# Tuning a helical minibinder against a DjlA-like domain

A lone tryptophan sits in this binding site, among small and medium hydrophobic side chains, a histidine and several arginines. The target is a co-chaperone DjlA N-terminal domain-containing protein from Rhodospirillaceae, and the binder is a 90-residue minibinder. All structures and binding outcomes here are computer predictions, not measurements.

Target sequence: MFDKLRSLLSTDEAGQRATTPQTLQRALAFLLVETGYADGVFDADERARARSLLAGRFGLDDAVAEALIDEGVAMHQEAVDWYGSSRALKDGFDYDERIEVIEMLWEVAYVDGVLDHLEANLMRRVAGLLYVDDVDSGAARKRVLAKLGRE

Starting binder: MTEEERELYQEGYETLMALMNGEGNFDDQLFDLNYIQAGVKNKEGAAAVSQLFDIFEEYSRGKISEEQYEEKMDKVADQLLAVIERALAQ

Computed backbone of the complex, before any changes:
């Protein structure tokens, strides 16, 4: 009986049942955290942006969003790969929602105004795992740059 | 070709020249080129950009030397330049 959610996430049948709201919240939190850690440090600005994006997407209060980010950090420290979380989001979100996820990841990647090489590599891989076309991922990136006053 | 496509190719030319001259942020330029080639739906151009990404990733992971990186990048950048120039010559 222990860790039913973890068990459900680790099988093909669990993958299909991984579309619960809590599963999607955890998956998104983990990807936001992994994007922030791409250059080796998840700093306060990246953490604050990730928390705000997560809370806004799911209508969460700050304490719940903070706890989800803490869980994402723990998963990173345990070296949990992001393939399972990407699959949960691919299966649980429609195409437009997956574009929104990509845009949120771009917001974290550009939080300090620059794109790092390791963040760039991660963003290309995750767009592929979420089955988001390069045109739509690129448009999402342009929207984020526009918010920063860059073009 | 449409006016929009011509404008994208012109932007692509400028971005590629800046990249080849070491001007600007390389990662931003790769994503700009990727967006442009996907937007004009040029498979040869998109494949060239994909190769630029792959070569850079190999270098960043320490799998190839700086000399190998520069040689591979120059070759593929020239291929992409040729694609863009052929499109603009229409």
């Amino acid at each position: 009986m222990f860790d039913k959610l973890r068990s459900l996430l680790s099988t093909d049948e669990a993958g299909q049942r991984a579309t619960t709201p809590q599963t999607l919240q955890r998956a998104l939190a983990f990807l936001l955290v992994e994007t922030g850690y791409a250059d080796g440090v998840f700093d306060a600005d990246e953490r604050a942006r990730a928390r705000s994006l997560l809370a806004g997407r799911f209508g969460l209060d700050d304490a719940v969003a903070e706890a989800l980010i803490d869980e994402g950090v723990a998963m990173h420290q345990e070296a949990v790969d992001w393939y399972g979380s990407s699959r949960a989001l691919k299966d649980g979100f429609d195409y437009d929602e997956r574009i929104e996820v990509i845009e949120m990841l771009w917001e974290v990647a550009y939080v300090d105004g620059v794109l790092d090489h390791l963040e760039a590599n991660l963003m290309r891989r995750v767009a592929g795992l979420l089955y988001v076309d390069d045109v739509d991922s690129g448009a999402a990136r342009k929207r984020v740059l526009a918010k920063l006053g860059r073009e | 070709m449409t006016e929009e496509e011509r404008e994208l190719y012109q932007e692509g030319y400028e971005t590629l020249m800046a990249l080849m001259n070491g001007e600007g942020n390389f990662d931003d330029q790769l994503f700009d080129l990727n967006y442009i080639q996907a937007g004009v739906k040029n498979k040869e151009g998109a494949a060239a950009v994909s190769q630029l990404f792959d070569i850079f990733e190999e270098y960043s992971r320490g799998k190839i030397s700086e000399e190998q990186y520069e040689e591979k990048m120059d070759k593929v950048a020239d291929q992409l330049l040729a694609v863009i120039e052929r499109a603009l010559a229409q």

The binder docks through two helices. On helix 2, Asp27 lies against the target's Leu115, His117 and Ala120, while Asp28 and Asp32 pair with a basic cluster of target residues: Arg141, Lys142 and Arg150. Binder Phe31 packs against that tryptophan, Trp106, and against the target's Leu115, Ala120 and Arg141. On binder helix 3, Ser50, Phe53 and Asp54 surround target Arg124, and Phe56 rests on target His117.

Each trial is compared with the baseline, meaning the best design so far.

## Trial 1: D27M+Y35H

According to the structural model, D27M+Y35H decreases binding to the target. Binder Met27 keeps the aspartate's packing but loses its hydrogen bond to target His117. Further along helix 2, Tyr35 covers the target's Val135, Gly138, Ala139 and Lys142, whereas the smaller histidine lets go of Lys142 and hydrogen-bonds to the Val135 backbone. Binder Ser50 and Asp54 also lose their bonds to target Arg124. Either mutation could be responsible, and neither is kept.

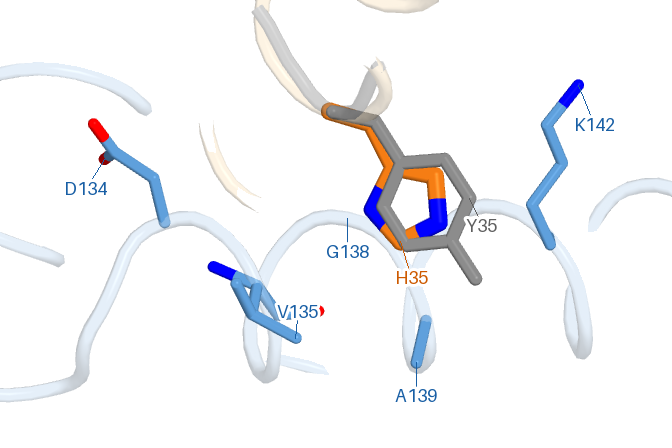
Y35H, with the old side chain in gray, the new one in orange, and target Val135, Gly138, Ala139 and Lys142 in blue. In every panel, a dashed line is a polar contact in that particular model; the text counts only contacts that most of the models share.

## Trial 2: D27A+N34Q

Set against the baseline, the D27A+N34Q variant is predicted to be a far stronger binder. Ala27 touches only Leu115 on the target, and Gln34 still leans on target Asp134 but without the asparagine's hydrogen bond. On helix 3, binder Ser60 gains a hydrogen bond to target Asn121.

Both mutated positions lose contacts, so the gain is not easily explained. One possibility is that alanine avoids the cost of stripping water from a carboxylate beside a hydrophobic patch, although its effect is not isolated. Both mutations enter the baseline.

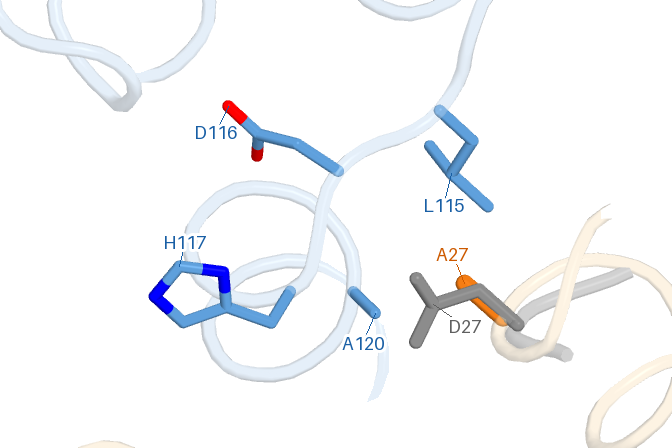
D27A beside target Leu115, Asp116, His117 and Ala120.

## Trial 3: F56V

Evaluated against the target, F56V shows a loss in predicted affinity. Valine still meets target His117, as the phenylalanine does, but binder Ser60 slips off that histidine and binder Ala27 picks up target Asp116. A short, beta-branched side chain probably covers the ring less well and is less comfortable in a helix. The baseline keeps Phe56.

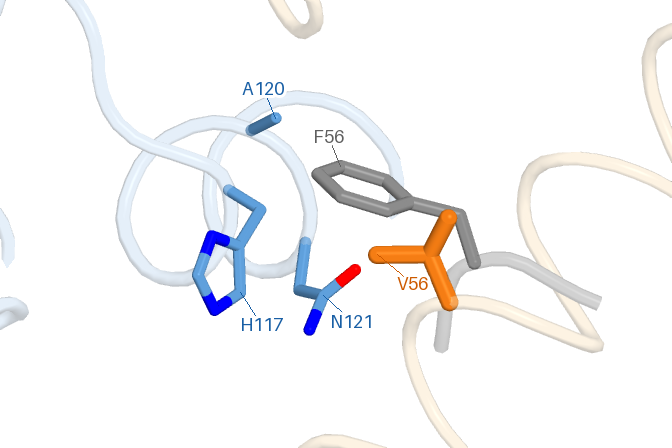
F56V with target His117, Ala120 and Asn121.

## Trial 4: D28I+Y35D

In the model, D28I+Y35D makes the binder far less sticky toward the target. No reliable docking emerges, so only the old contacts offer clues. Binder Asp28 hydrogen-bonds to target Tyr110 and forms salt bridges with target Arg141 and Arg150, which an isoleucine side chain cannot do. Asp35 would replace a broad ring with a small charge over a mostly nonpolar surface. Both are plausible liabilities, and the pair is dropped.

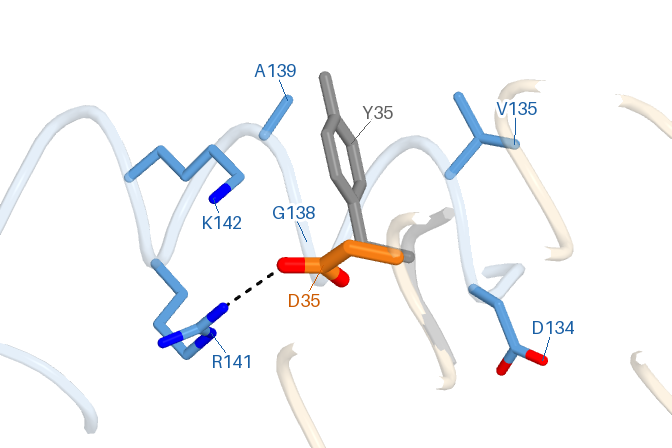
Y35D with target Asp134, Val135, Gly138, Ala139 and Lys142.

## Trial 5: F26E+F56M

With F26E+F56M in place, predicted binding is stronger than for the baseline. Phe26, early in binder helix 2, has no steady partner, while glutamate hydrogen-bonds to target His117. Met56 keeps the packing against that same histidine, perhaps because its long, flexible chain can follow the ring.

Binder Ser60 comes off His117 here too, so that loss alone is unlikely to explain the valine result. The new hydrogen bond is an appealing explanation for the gain, but the two mutations are not separated. Both are carried forward.

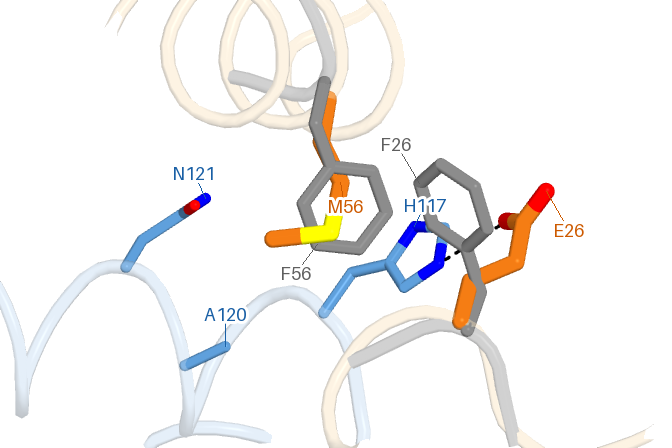
F26E and F56M near target His117, Ala120 and Asn121.

## Trial 6: E26M+D28A

The model has E26M+D28A decreasing binding sharply. Met26 gives up the hydrogen bond to target His117 and finds no lasting replacement. Ala28 retains a backbone hydrogen bond with target Arg141 but loses both salt bridges and the bond to target Tyr110. Removing two acids likely strips this end of helix 2 of its polar anchors. The baseline stands.

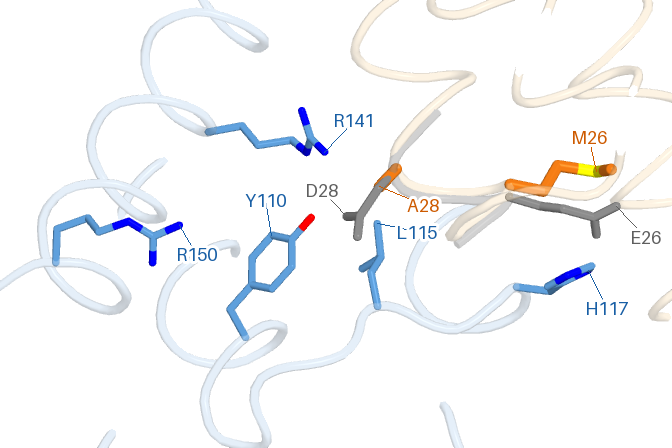
E26M and D28A with target Tyr110, His117, Arg141 and Arg150.

## Trial 7: D28E+R86K

Next to the baseline, the D28E+R86K variant is computed to be a roughly equivalent binder. Glu28 preserves the aspartate's polar bonds and adds packing against target Tyr110 and Leu115, while binder Gln34 gains a hydrogen bond to target Asp134. Position 86, on helix 4, has no steady target contact with either side chain. The site seems to tolerate a longer acid at position 28, but neither mutation is adopted.

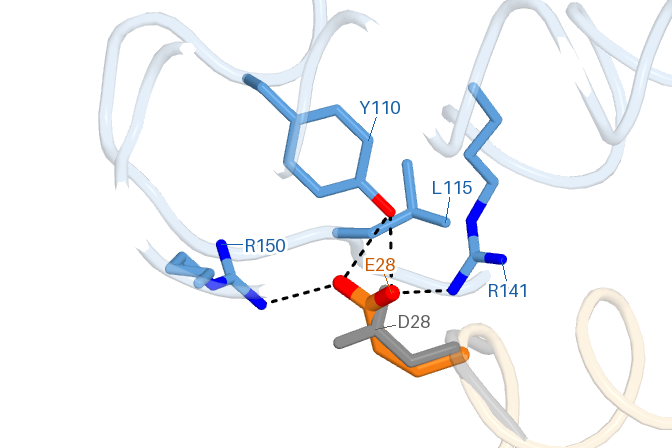
D28E among target Tyr110, Leu115, Arg141 and Arg150.

## Trial 8: G39T

For G39T, the calculation gives a gain in affinity. Glycine and threonine alike only graze target Val135, so the contacts do not explain it. Replacing a flexible glycine may steady binder helix 2, which carries much of the interface. Thr39 joins the baseline.

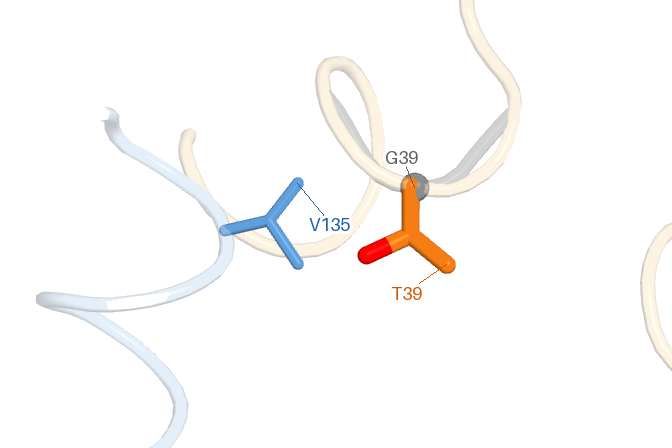
G39T near target Val135.

## Trial 9: E57S

E57S leaves the binder about as sticky toward the target as before, by the model's estimate. Glu57 on helix 3 rests against target Asn121, and the shorter serine hardly reaches it. That contact and its negative charge apparently contribute little. Glu57 stays.

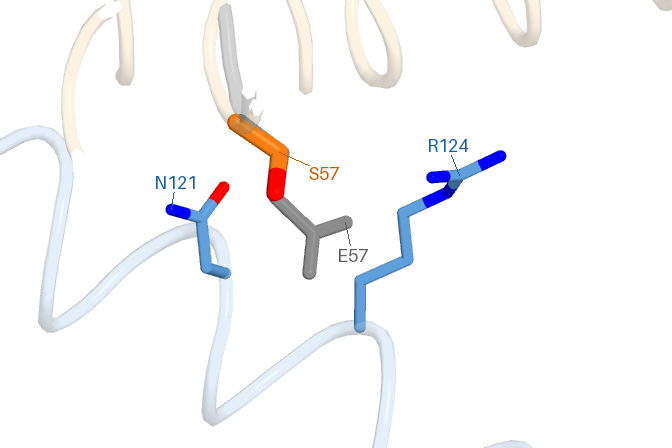
E57S with target Asn121 and Arg124.

## Trial 10: A27K

With A27K in place, binding is expected to be far weaker than for the baseline. The binder shifts, and position 27 leaves target Leu115. Lys27 instead forms a salt bridge with the target's Glu34, contacts its Ala79 and Val80, and hydrogen-bonds to the Val80 backbone. Binder Asn25 loses its hydrogen bond to the target's Leu115 backbone, and Glu26 loses its bond to target His117.

A long cation probably fits poorly where the alanine sits, so the new contacts look like a symptom of displacement. Ala27 is retained.

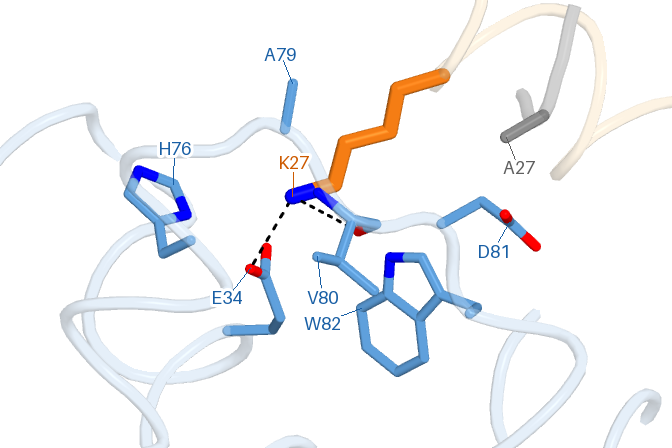
A27K, with the old binder laid onto the new pose, near target Glu34, Ala79 and Val80.

## Trial 11: A27G

According to the prediction, A27G leaves binding essentially unaffected. Glycine only brushes target Leu115 and Ala120, while binder Phe31 gains contact with target Arg124. Taken with the other variants at position 27, this suggests that being small matters more than the packing of alanine's methyl group. The baseline is unchanged.

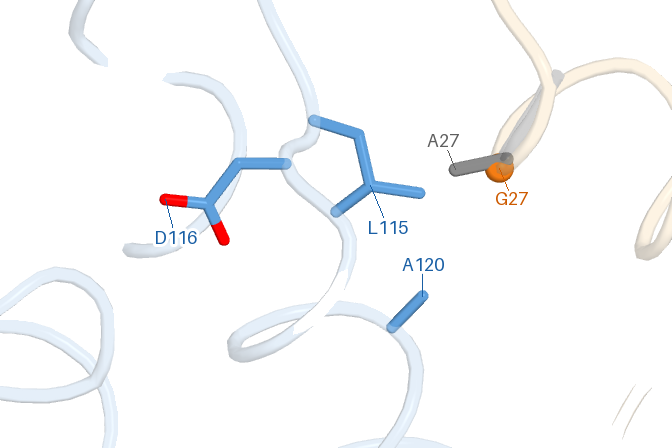
A27G beside target Leu115, Asp116 and Ala120.

## Trial 12: F53P+S60E

Compared with the baseline, the F53P+S60E variant is modelled as a much weaker binder. Pro53 still touches target Arg124, but binder Ser50 and Asp54 lose their bonds to it. Glu60 lies against target His117 in place of the serine's hydrogen bond to target Asn121, and binder Glu57 leaves Asn121 too.

Proline lacks the backbone NH that a helix needs, so a distorted helix 3 would fit these widespread losses, though Glu60 may contribute. Both are discarded.

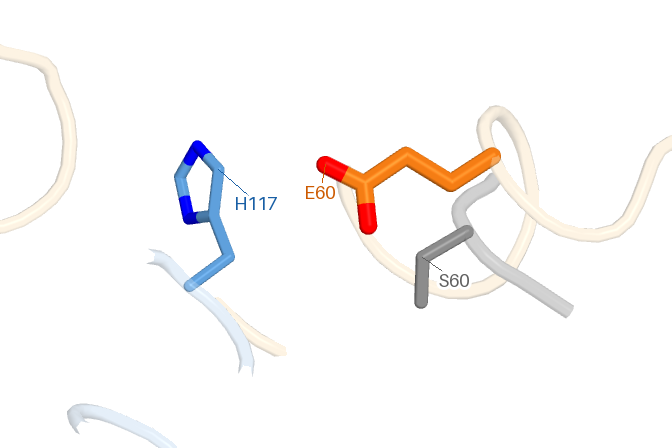
S60E near target His117, with the old binder laid onto the new pose.

## Trial 13: D32A+Y69R

Assessed against the target, D32A+Y69R shows a large loss in computed affinity. Ala32 cannot keep the salt bridge to target Arg141. On helix 4, Tyr69 just skims target His117, and arginine makes no steady contact there. The binder also moves, breaking the bond between its Ser60 and target Asn121. The missing salt bridge is a natural suspect, but the tyrosine may also support the binder's own fold. Neither mutation is kept.

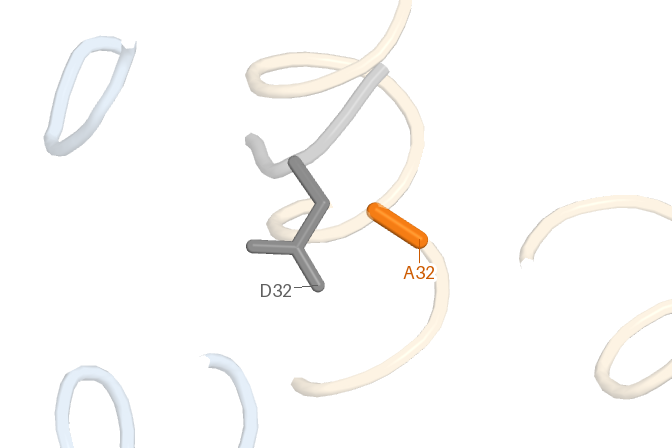
D32A, with the old binder laid onto the new pose and no target residue close enough to draw.

## Trial 14: D28V+Y69Q

D28V+Y69Q is predicted to render the binder far less sticky toward the target. The model cannot place this variant with confidence, so its contacts are unknown. Like isoleucine, valine at position 28 offers no polar group to target Tyr110, Arg141 or Arg150. Losing the ring of binder Tyr69 may add to the damage. The baseline stays.

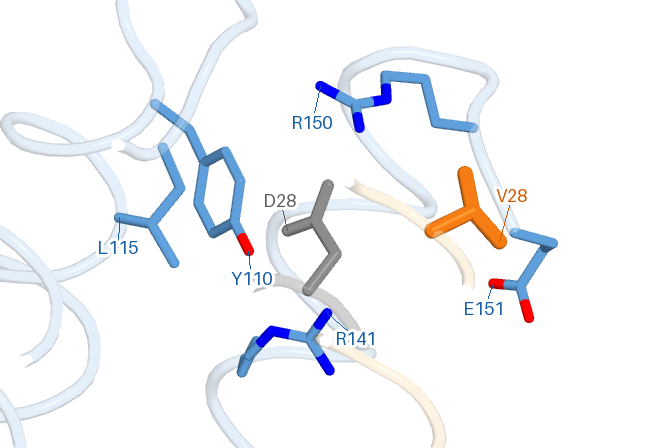
D28V, laid onto the earlier design's pose, with target Tyr110, Leu115, Arg141 and Arg150.

## Trial 15: D28Q+F53Y

With D28Q+F53Y in place, modelled binding is much weaker than for the baseline. Gln28 packs against target Tyr110 and Leu115 and keeps the backbone hydrogen bond with target Arg141, but the salt bridges and the Tyr110 hydrogen bond disappear. Tyr53 lies on target Arg124, as the phenylalanine does. Glutamine is close in size to the tolerated glutamate, which points to charge, although this pair alone cannot assign the loss. Neither mutation is adopted.

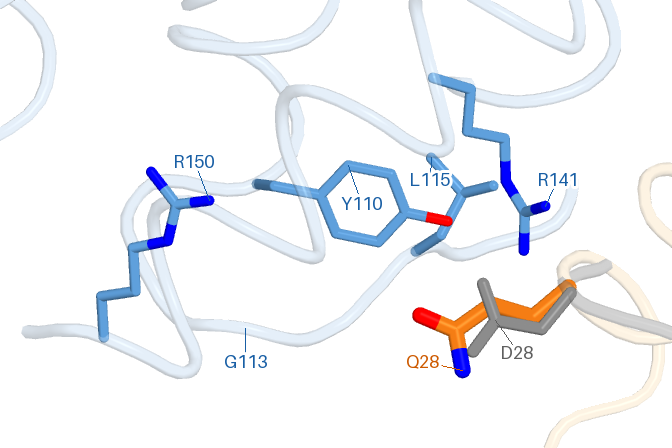
D28Q among target Tyr110, Leu115, Arg141 and Arg150.

## Trial 16: F53Y

The structural model indicates that F53Y alone decreases binding. The ring still rests on target Arg124, so the contacts give no clear reason; the added hydroxyl may be awkward to accommodate. The drop is smaller than with D28Q+F53Y, implying that D28Q carries a cost of its own. Phe53 stays.

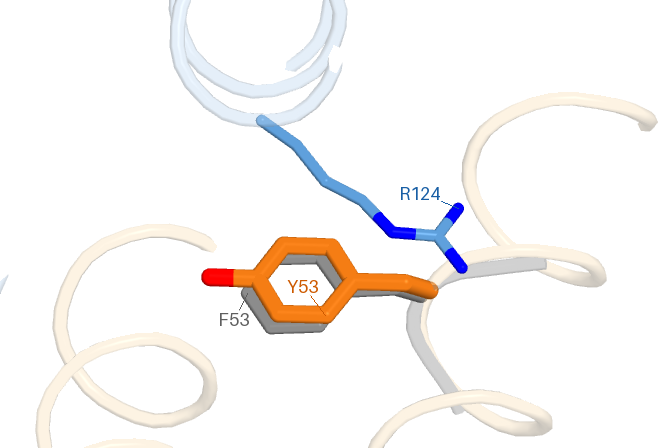
F53Y against target Arg124.

## The final design and what the target wants

The best design overall is the baseline from trial 8, carrying F26E+D27A+N34Q+G39T+F56M. It is predicted to bind far more strongly than the start, with a confidently modelled interface.

Final binder: MTEEERELYQEGYETLMALMNGEGNEADQLFDLQYIQATVKNKEGAAAVSQLFDIMEEYSRGKISEEQYEEKMDKVADQLLAVIERALAQ

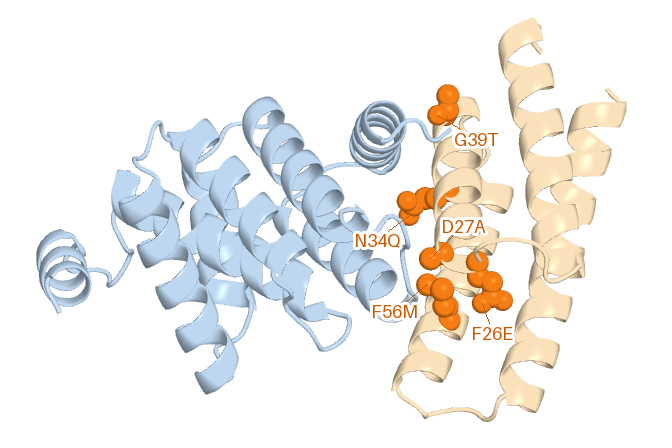
The final complex, with the target in pale blue, the binder in pale orange and the side chains that differ from the start as orange spheres.

The predictions favor acids facing the target's basic cluster. The clearest case is binder position 28, where aspartate or glutamate engages target Tyr110, Arg141 and Arg150. Every variant with a neutral residue there fares far worse, though each carries a second mutation. Binder Asp32 appears to reinforce the hold on Arg141. Alongside these acids, Phe31 and Tyr35 supply aromatic packing, although Phe31 is never varied and Tyr35 never alone.

Near target Leu115 and His117, the favored binder has a tiny residue at position 27, with Glu26 as a hydrogen-bond partner and Met56 for packing. At target Arg124, the predictions prefer phenylalanine at position 53, flanked by polar Ser50 and Asp54, while binder Ser60 bonds to target Asn121. Thr39 helps with hardly any contact, and the separate contribution of Gln34 is unknown.

The predictions argue against neutralizing binder position 28, putting lysine at 27 or adding a hydroxyl to Phe53. They also disfavor valine at 56 and, from paired mutations only, proline at 53, loss of the acid at 32 and smaller polar residues at 35.